Engineer: What surface of the target does this binder cover?

Analyst: A mostly helical face of a bacterial resolvase/invertase-type recombinase catalytic domain-containing protein, where leucines and phenylalanines lie among charged side chains. The structures and binding changes discussed here all come from a model that predicts and scores the interface, and none is a laboratory measurement.

Engineer: The target sequence is: MKKIGYIKASLKEEVEEQSESLIAAGCSKIYVEPVNNFNFQNKVKLAQVIEILKSKDTLAVTRLSILSSSVQTLLELMFTLEEKEIILEATKQQYISSNSYNLDELLFFLSEFIEDIRVEKQAAGIQKAKDECRRLGRPPKLSHKEVLKAIELKQNNTSQQVANRFGVGRSTLYRHIAKYKEAS

The starting minibinder, 64 residues long, is: MPPLFSDSPRMQAAFDDLAARIPRRFREGGLDSDRFTREARPFLIEEFAGFERRLDEIAREEAQ

Structure prediction before any mutation:
């Protein structure tokens, strides 16, 4: 019986932190999904790991959110592992699929998964907006949603700080906010 | 158990509603199980998909 770790980089947990947790949990090998794979449906390394696992082996991750971006896909994977008699462990959630859990505990593990995904999506959206704003060499137009966010942020930030966050100059920021207020 | 959604009372309420509904559905469906099973999978998928949609809806409303 062997325990194999799987790592996917995330904004919440760096590879080194995941590796430390998986080593402490007794993983004999640890596989890392390539960094530039943002699509959970393209997890080539995870599929390879599942193919080499045998009955009574353990697949270990730090959190269930490493495995999937949706509850449906996670539950389908958990079912597949159960049919193969592969144990699933989430080391930082204290979840091991071979344990007996009551329904409240199962609900908690799945709800932690949903919250982890929500937080990761929120963080990724903020980072993507920052990267796109930095890359533009000319003033970009702000979307309607971005203008609303900019108005909110100005309550607690300077105009220069807000403009920097969206990758625009202050005059562009003011122009978009003024245009939005006229239209509403 | 500490509250998962302490930053949003509405999201916490949605979770509390989920936590009340799923045990009732298990009992009504004859699923007296405290484990994830093949028979429980359709109910869990349905309930958690609805919960995910509700959380997204709340997030959009709170961002307005």
């Amino acid at each position: 019986m062997k325990k194999i770790g799987y790592i996917k980089a995330s904004l919440k947990e760096e590879v080194e932190e995941q590796s430390e947790s998986l080593i402490a949990a007794g993983c004999s090998k640890i596989y890392v999904e390539p960094v530039n794979n943002f699509n959970f449906q393209n997890k080539v390394k995870l599929a390879q790991v599942i193919e080499i696992l045998k009955s009574k082996d353990t697949l270990a991750v730090t959190r269930l959110s490493i495995l999937s971006s949706s509850v449906q896909t996670l539950l389908e994977l958990m079912f597949t592992l159960e049919e193969k008699e592969i144990i699933l462990e989430a080391t930082k959630q204290q979840y091991i699929s071979s344990n007996s859990y009551n329904l409240d505990e199962l609900l908690f593990f799945l709800s932690e998964f949903i919250e982890d995904i929500r937080v990761e999506k929120q963080a990724a959206g903020i980072q993507k907006a920052k990267d796109e704003c930095r890359r533009l060499g000319r003033p970009p137009k702000l979307s309607h949603k971005e203008v609303l966010k900019a108005i909110e942020l100005k309550q607690n930030n300077t105009s220069q700080q807000v403009a920097n966050r969206f990758g625009v100059g202050r005059s562009t920021l003011y122009r978009h906010i003024a245009k939005y207020k006229e239209a509403s | 158990m500490p509250p998962l959604f302490s930053d949003s009372p509405r999201m916490q309420a949605a979770f509390d509603d989920l936590a009340a509904r799923i045990p009732r559905r298990f009992r009504e469906g004859g699923l007296d199980s405290d484990r994830f099973t093949r028979e429980a999978r359709p109910f869990l998928i349905e309930e958690f998909a609805g919960f995910e949609r509700r959380l997204d809806e709340i997030a959009r409303e709170e961002a307005q």

What does F5Y do in the binder's opening loop?

Analyst: The predicted effect is neutral, so the parent sequence, meaning the best design so far, stays. Phe5 and Tyr5 both rest against target Glu115, and the added hydroxyl finds no evident partner.

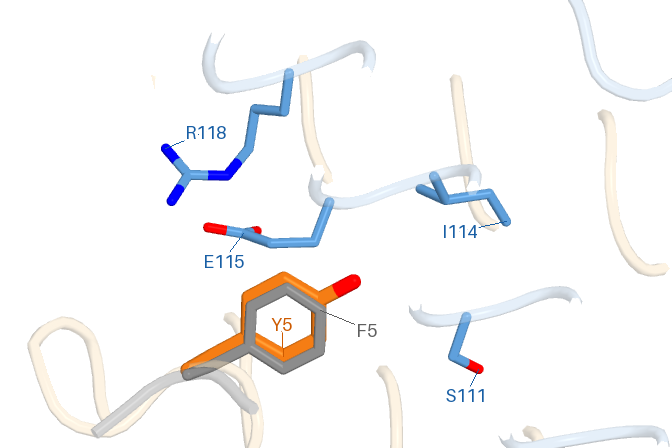
F5Y is shown with the old side chain in gray, the new one in orange, and target Ser111, Ile114, Glu115 and Arg118 in blue. These views use one predicted model apiece and draw its polar contacts as dashes; the text counts only contacts that most of the models share.

Engineer: What about R38H with F48I, both in the second helix?

Analyst: The pair is computed to be unfavorable and is dropped. Arg38 lies against target Phe79 and forms a salt bridge with Glu83, whereas His38 only touches Glu83. Ile48 keeps target Val71 and Leu110 but loses the ring's contacts with Leu107 and Ile114. Either loss could be responsible.

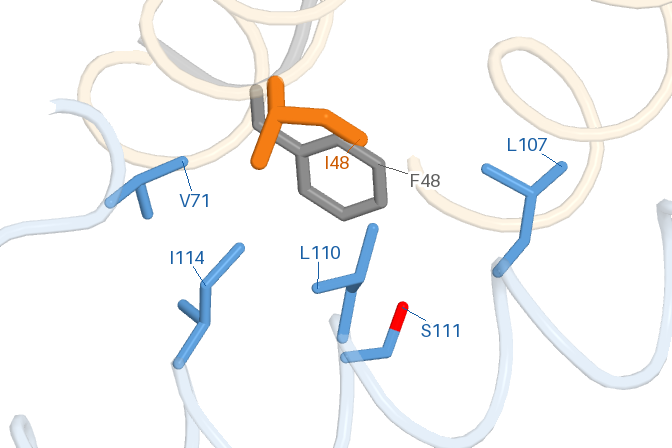
F48I is shown beside target Val71, Leu107, Leu110 and Ile114.

Engineer: How does a variant with P23R, D34R and R38A fare?

Analyst: It is about level by the score and is not kept. In the first helix, Arg23 retains proline's contact with target Leu103 and adds a salt bridge to Asp104, while Ala38 gives up target Phe79 and Glu83. Position 34, in the loop between the helices, only skims the target as either aspartate or arginine. Gain and loss may cancel.

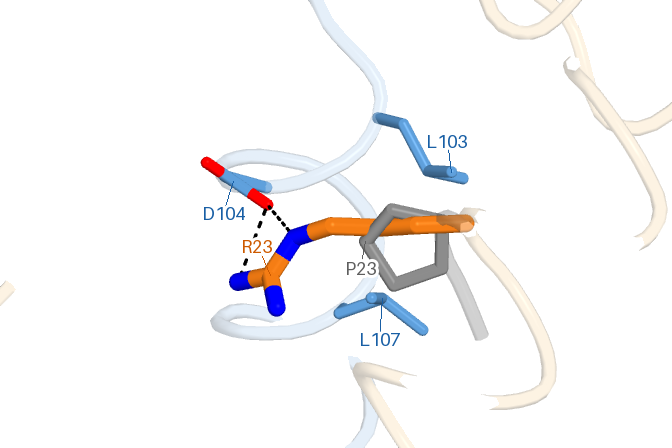
P23R is shown near target Leu103, Asp104 and Leu107.

Engineer: And I45F, in the second helix?

Analyst: It is expected to make little difference, so Ile45 stays. The ring keeps target Gln72 and Leu75 and also reaches Glu76 and Phe79, but the binder shifts and its Pro23 leaves target Leu103. A wider reach need not mean a better overall fit.

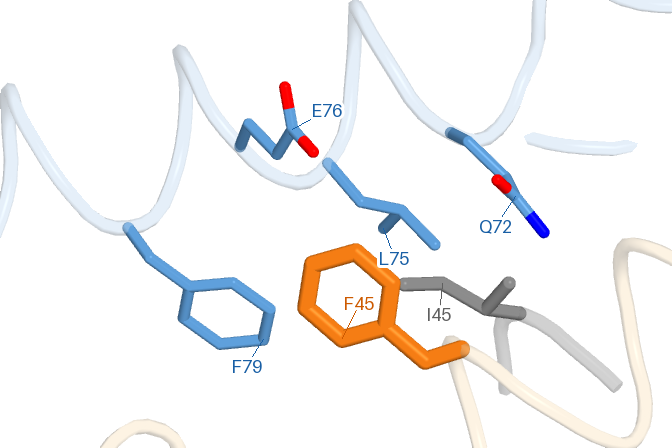
I45F is shown with target Gln72, Leu75, Glu76 and Phe79.

Engineer: What comes of D34T with D56E?

Analyst: The predicted effect is positive, and this variant becomes the parent sequence. Thr34, like the aspartate, only brushes the target. In the second helix, Glu56 reaches target Arg118, where the shorter Asp56 has no lasting contact, and binder Lys-free helix 2 also gains a salt bridge from Arg41 to target Glu76. The longer side chain or the uncharged loop residue may help, but their effects are not separated.

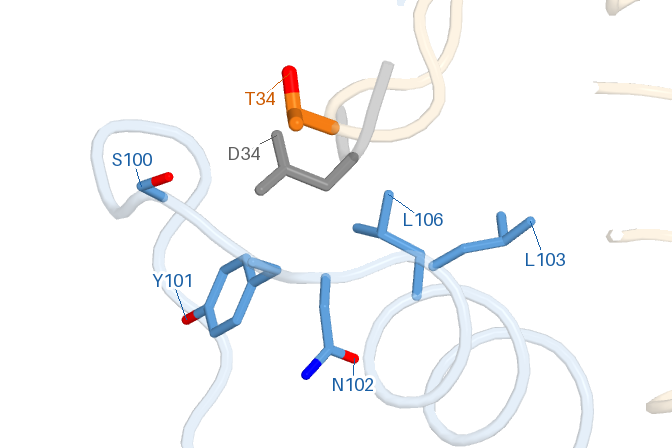
D34T is shown beside target Ser100, Tyr101, Asn102, Leu103 and Leu106.

Engineer: What does F48V do?

Analyst: It is inferior by the score and is set aside. Phe48 spans target Val71, Leu107, Leu110, Ser111 and Ile114, while valine meets only Val71 and Leu75. It seems too short to cover this largely hydrophobic patch.

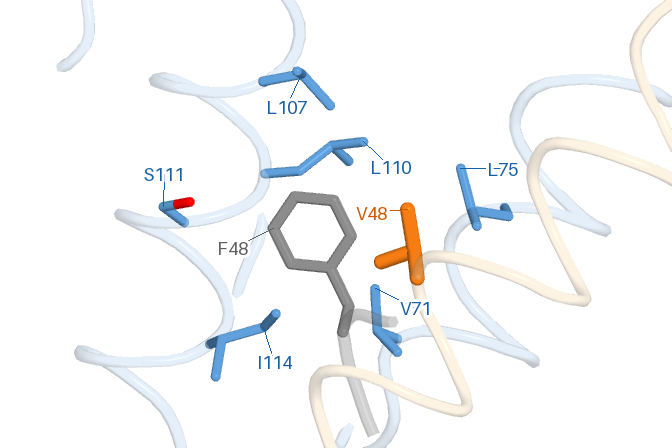
F48V is shown among target Val71, Leu75, Leu107, Leu110 and Ile114.

Engineer: And P2R, in the opening loop?

Analyst: That is expected to hurt, so Pro2 remains. Proline grazes target Phe108, whereas arginine lies against it and forms a salt bridge with Glu112. Those gains do not explain the result, though elsewhere binder Pro23 and Arg41 lose packing against target Leu107 and Glu76, respectively.

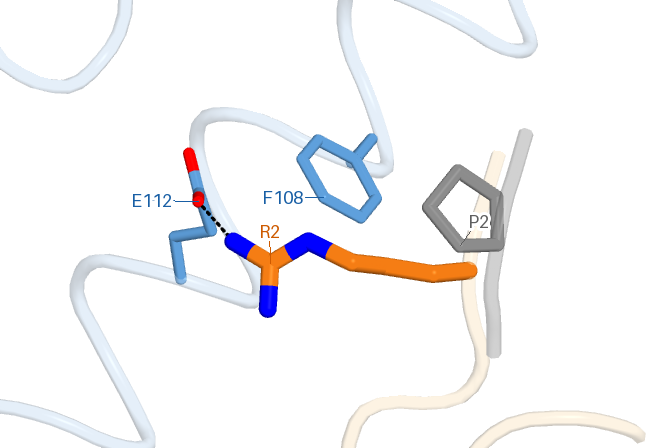
P2R is shown with target Phe108 and Glu112.

Engineer: What happens with M11D, F36V and F51N together?

Analyst: The predicted effect is strongly negative, and none is kept. The model cannot place this variant reliably, so its contacts are unknown. In the parent sequence, Phe36 in the middle loop sits against target Leu75, Met78, Leu106 and Leu110, Phe51 in the second helix meets target Ser111 and Ile114, and Met11 grazes target Arg118. Removing so much hydrophobic surface is a plausible cause, but no single mutation can be blamed.

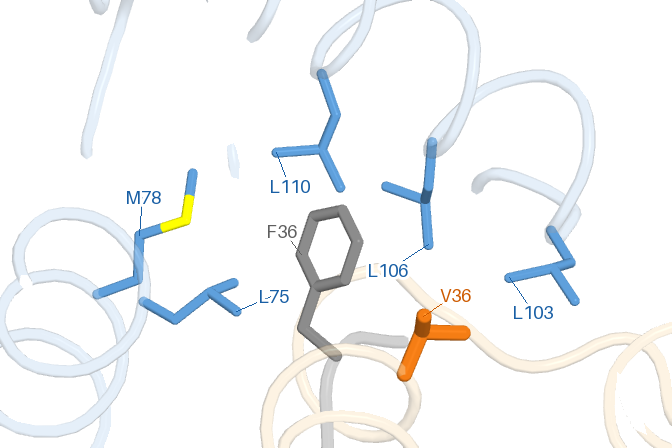
F36V is shown with target Leu75, Met78, Leu106 and Leu110.

Engineer: How about M11Q, in the first helix?

Analyst: It is computed to be unfavorable, and Met11 stays. Both side chains hardly reach target Arg118, but the opening loop rearranges: binder Leu4 loses target Phe108 and Glu112, and Phe5 moves from target Glu115 to Ile114 and Arg118. Methionine may help position that loop.

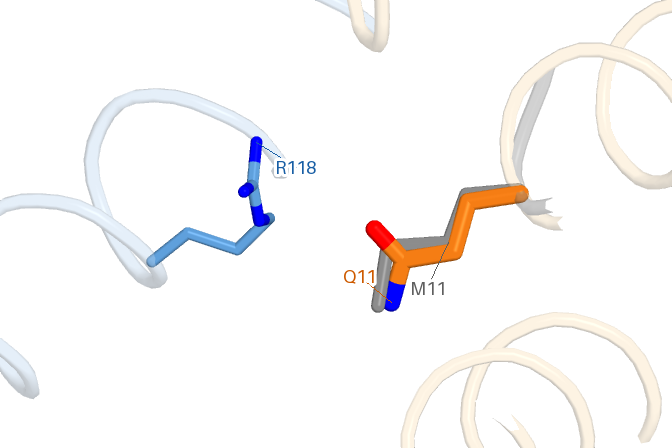
M11Q is shown near target Arg118, with the old binder laid onto the new pose.

Engineer: What about R35K, E52Q and E56Q?

Analyst: This variant is superior by the score, so all three carry forward. The mutated sites do not explain why. Arg35's salt bridge to target Glu82 and Glu52's to target Lys121 disappear, and Gln56 leaves target Arg118, although Gln52 still meets target Ile114. The middle loop may sit better, since Thr34 gains a backbone hydrogen bond with target Tyr101 and Phe36 reaches target Tyr95.

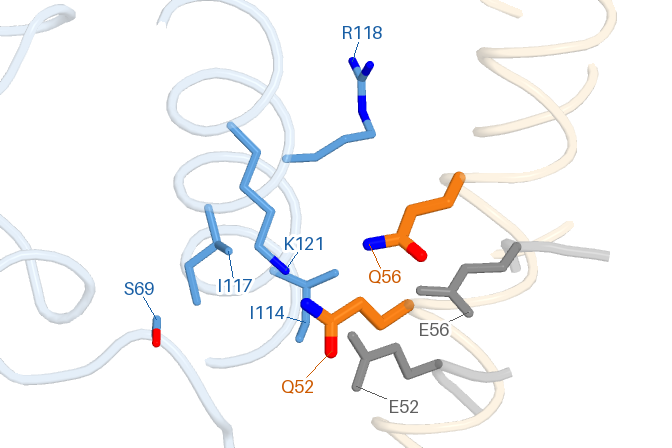
E52Q and E56Q are shown with target Ile114, Ile117, Arg118 and Lys121.

Engineer: And A19V, in the first helix?

Analyst: It is expected to help and joins the parent sequence. Alanine scarcely reaches target Leu107, while valine settles against it. The extra methyl groups probably fill a small hydrophobic gap.

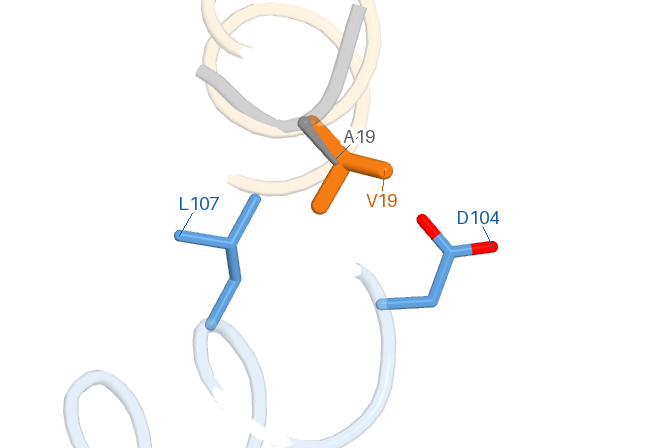
A19V is shown beside target Asp104 and Leu107.

Engineer: What does T34R do?

Analyst: It is computed to be highly unfavorable, so Thr34 stays. The backbone hydrogen bond to target Tyr101 gives way to glancing contacts. Binder Val19 loses target Leu107, Phe36 loses target Tyr95, and Lys35 loses a salt bridge to target Glu82 that is present in the current parent sequence. Compact, branched threonine may support a loop shape that arginine does not.

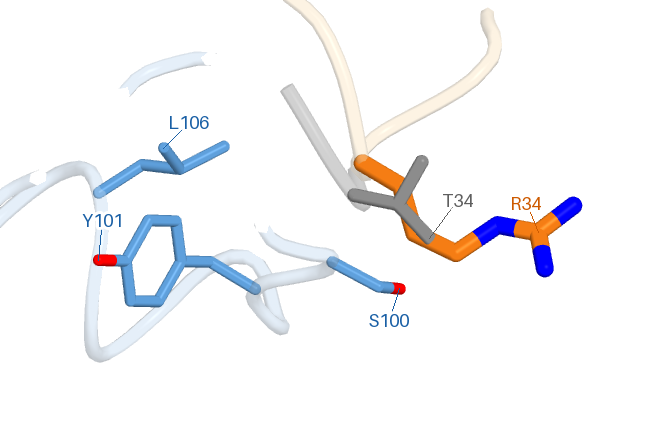
T34R is shown near target Ser100, Tyr101 and Leu106.

Engineer: How does F48L compare?

Analyst: It is far inferior by the score and is discarded. Leucine keeps target Leu110 but trades Leu107 and Ser111 for Val71 and Ile114, and the middle loop loses its links to target Tyr101 and Glu82. Hydrophobicity alone seems insufficient at position 48.

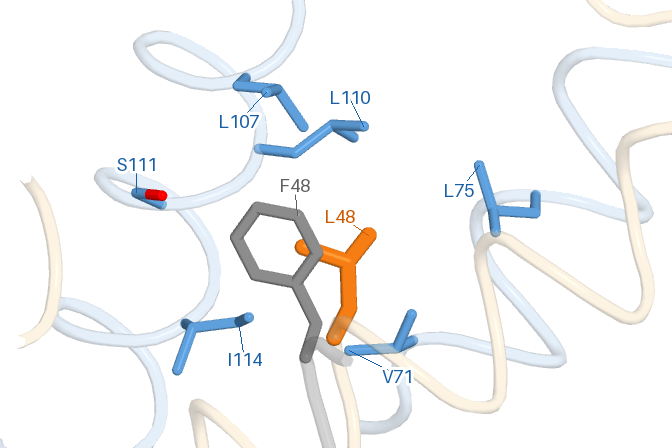
F48L is shown among target Val71, Leu107, Leu110, Ser111 and Ile114.

Engineer: What about F36Y with R41K?

Analyst: The pair is computed to be favorable, giving a new parent sequence. Tyr36 keeps the ring's contacts with target Leu75, Met78, Tyr95, Leu106 and Leu110 and adds a hydrogen bond to the backbone of Leu106. In the second helix, Lys41 retains arginine's contact with target Phe79 while adding Leu75 and a salt bridge to Glu76. Each combines nonpolar packing with a polar partner, and either or both may account for the gain.

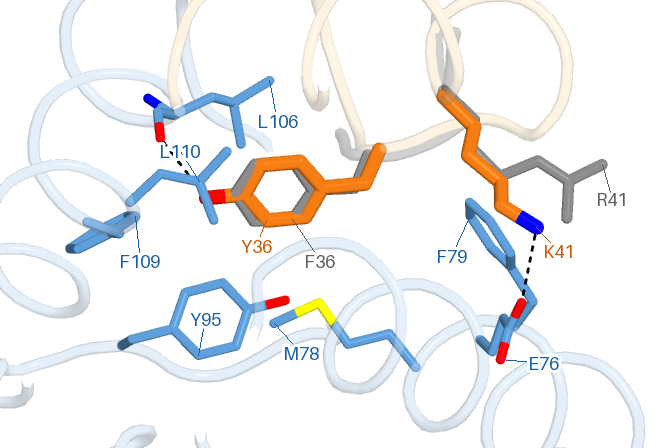
F36Y and R41K are shown with target Glu76, Met78, Phe79, Tyr95, Leu106 and Leu110.

Engineer: And F48M?

Analyst: Its predicted effect is sharply negative, so Phe48 remains. Methionine touches target Val71 and Leu110 but lets go of Leu107, Ser111 and Ile114. Like isoleucine, valine and leucine, it misses Leu107, suggesting that this patch suits a broad, flat ring.

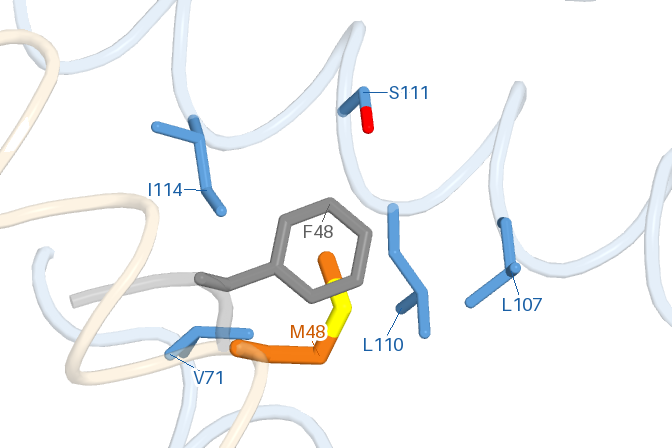
F48M is shown beside target Val71, Leu107, Leu110, Ser111 and Ile114.

Engineer: How do T34R, Y36L and F48M fare together?

Analyst: They are expected to hurt greatly and are not adopted. Leu36 meets only target Phe79, abandoning tyrosine's packing and hydrogen bond. Arg34 just brushes target Tyr101, and Met48 again misses target Leu107. T34R and F48M each score poorly alone, so the cost of Y36L is uncertain.

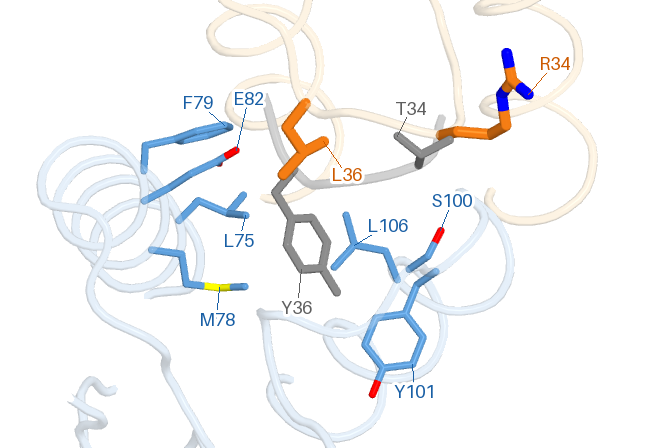
Y36L and T34R are shown with target Leu75, Met78, Phe79, Tyr101 and Leu106.

Engineer: What about T34R alone, now that the parent sequence has Tyr36?

Analyst: It is again much inferior by the score, and Thr34 is retained. Here both threonine and arginine touch the target only lightly, so a lost hydrogen bond to target Tyr101 cannot be the general explanation. The cost looks indirect: Lys35 loses target Glu82, and Tyr36 loses target Met78 and Tyr95.

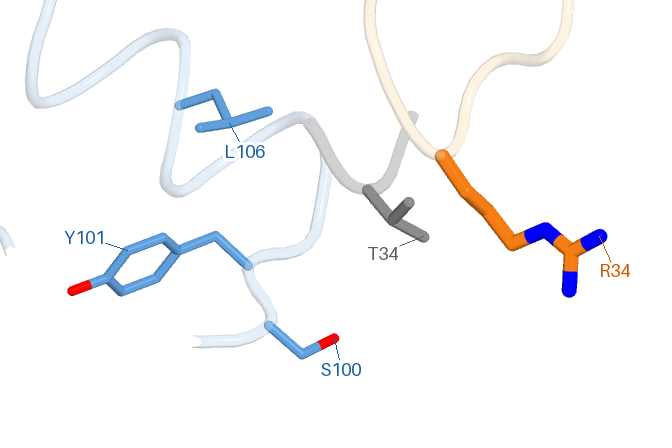
T34R is shown beside target Ser100, Tyr101 and Leu106.

Engineer: And S33P with F48M and Q52E?

Analyst: The predicted effect is negative, and the parent sequence stands. In the middle loop, Pro33 still touches target Leu103 but lacks serine's backbone hydrogen bond to it, perhaps because proline has no amide hydrogen. Met48 loses target Leu107, Ser111 and Ile114, while Glu52 keeps target Ile114 and adds a hydrogen bond to the backbone of Val71. The drop is smaller than with F48M alone, so the other mutations may partly compensate.

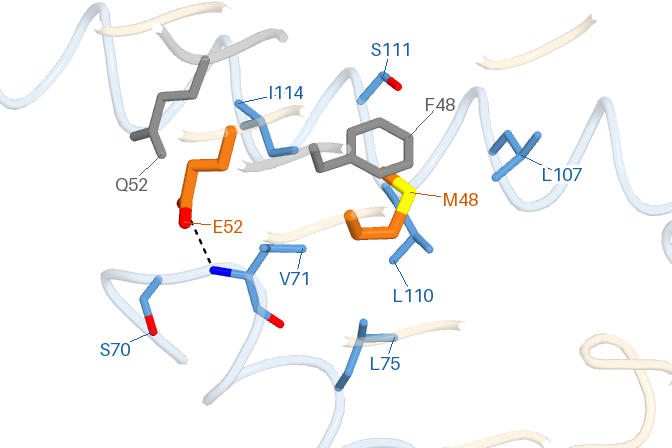
F48M and Q52E are shown with target Val71, Leu75, Leu107, Leu110 and Ile114.

Engineer: Which design is best overall?

Analyst: The one carrying A19V, D34T, R35K, F36Y, R41K, E52Q and D56Q, the last by way of glutamate. It is far superior to the start by the score, and its interface is predicted with confidence. Its sequence is: MPPLFSDSPRMQAAFDDLVARIPRRFREGGLDSTKYTREAKPFLIEEFAGFQRRLQEIAREEAQ

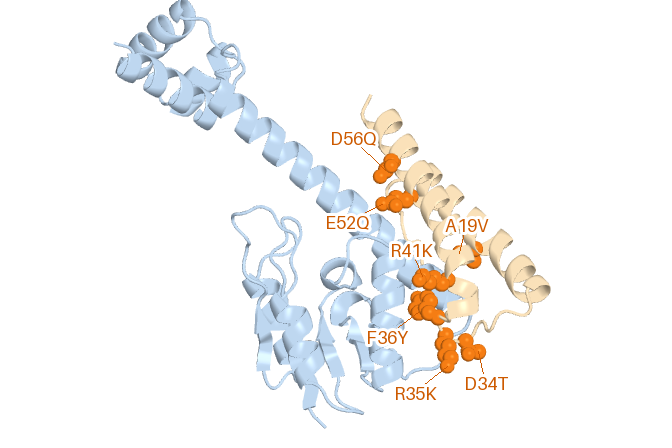
The final complex is shown with the target in pale blue, the binder in pale orange, and side chains that differ from the start as orange spheres.

Engineer: So what does this target want from a binder?

Analyst: The predictions favor aromatic anchors on its hydrophobic face: Phe48 across target Leu107, Leu110, Ser111 and Ile114, and a ring at position 36 among target Leu75, Met78, Tyr95 and Leu106, where tyrosine can also bond to the backbone. They favor valine over alanine at 19, against target Leu107, and threonine at 34, probably for the shape of the loop.

Around that core, the best design lays Leu4, Phe5 and Phe15 along the target helix from Phe108 to Glu115, and bonds the backbone of Ser33 to target Leu103. Its positive Lys35, Arg38 and Lys41 pair with target Glu82, Glu83 and Glu76, respectively.

The predictions argue against aliphatic side chains at 48, arginine in place of Thr34 or Pro2, glutamine at 11, and stripping several large hydrophobic residues at once. An added salt bridge or a wider reach does not by itself improve predicted binding, so each needs weighing against what the rest of the interface loses.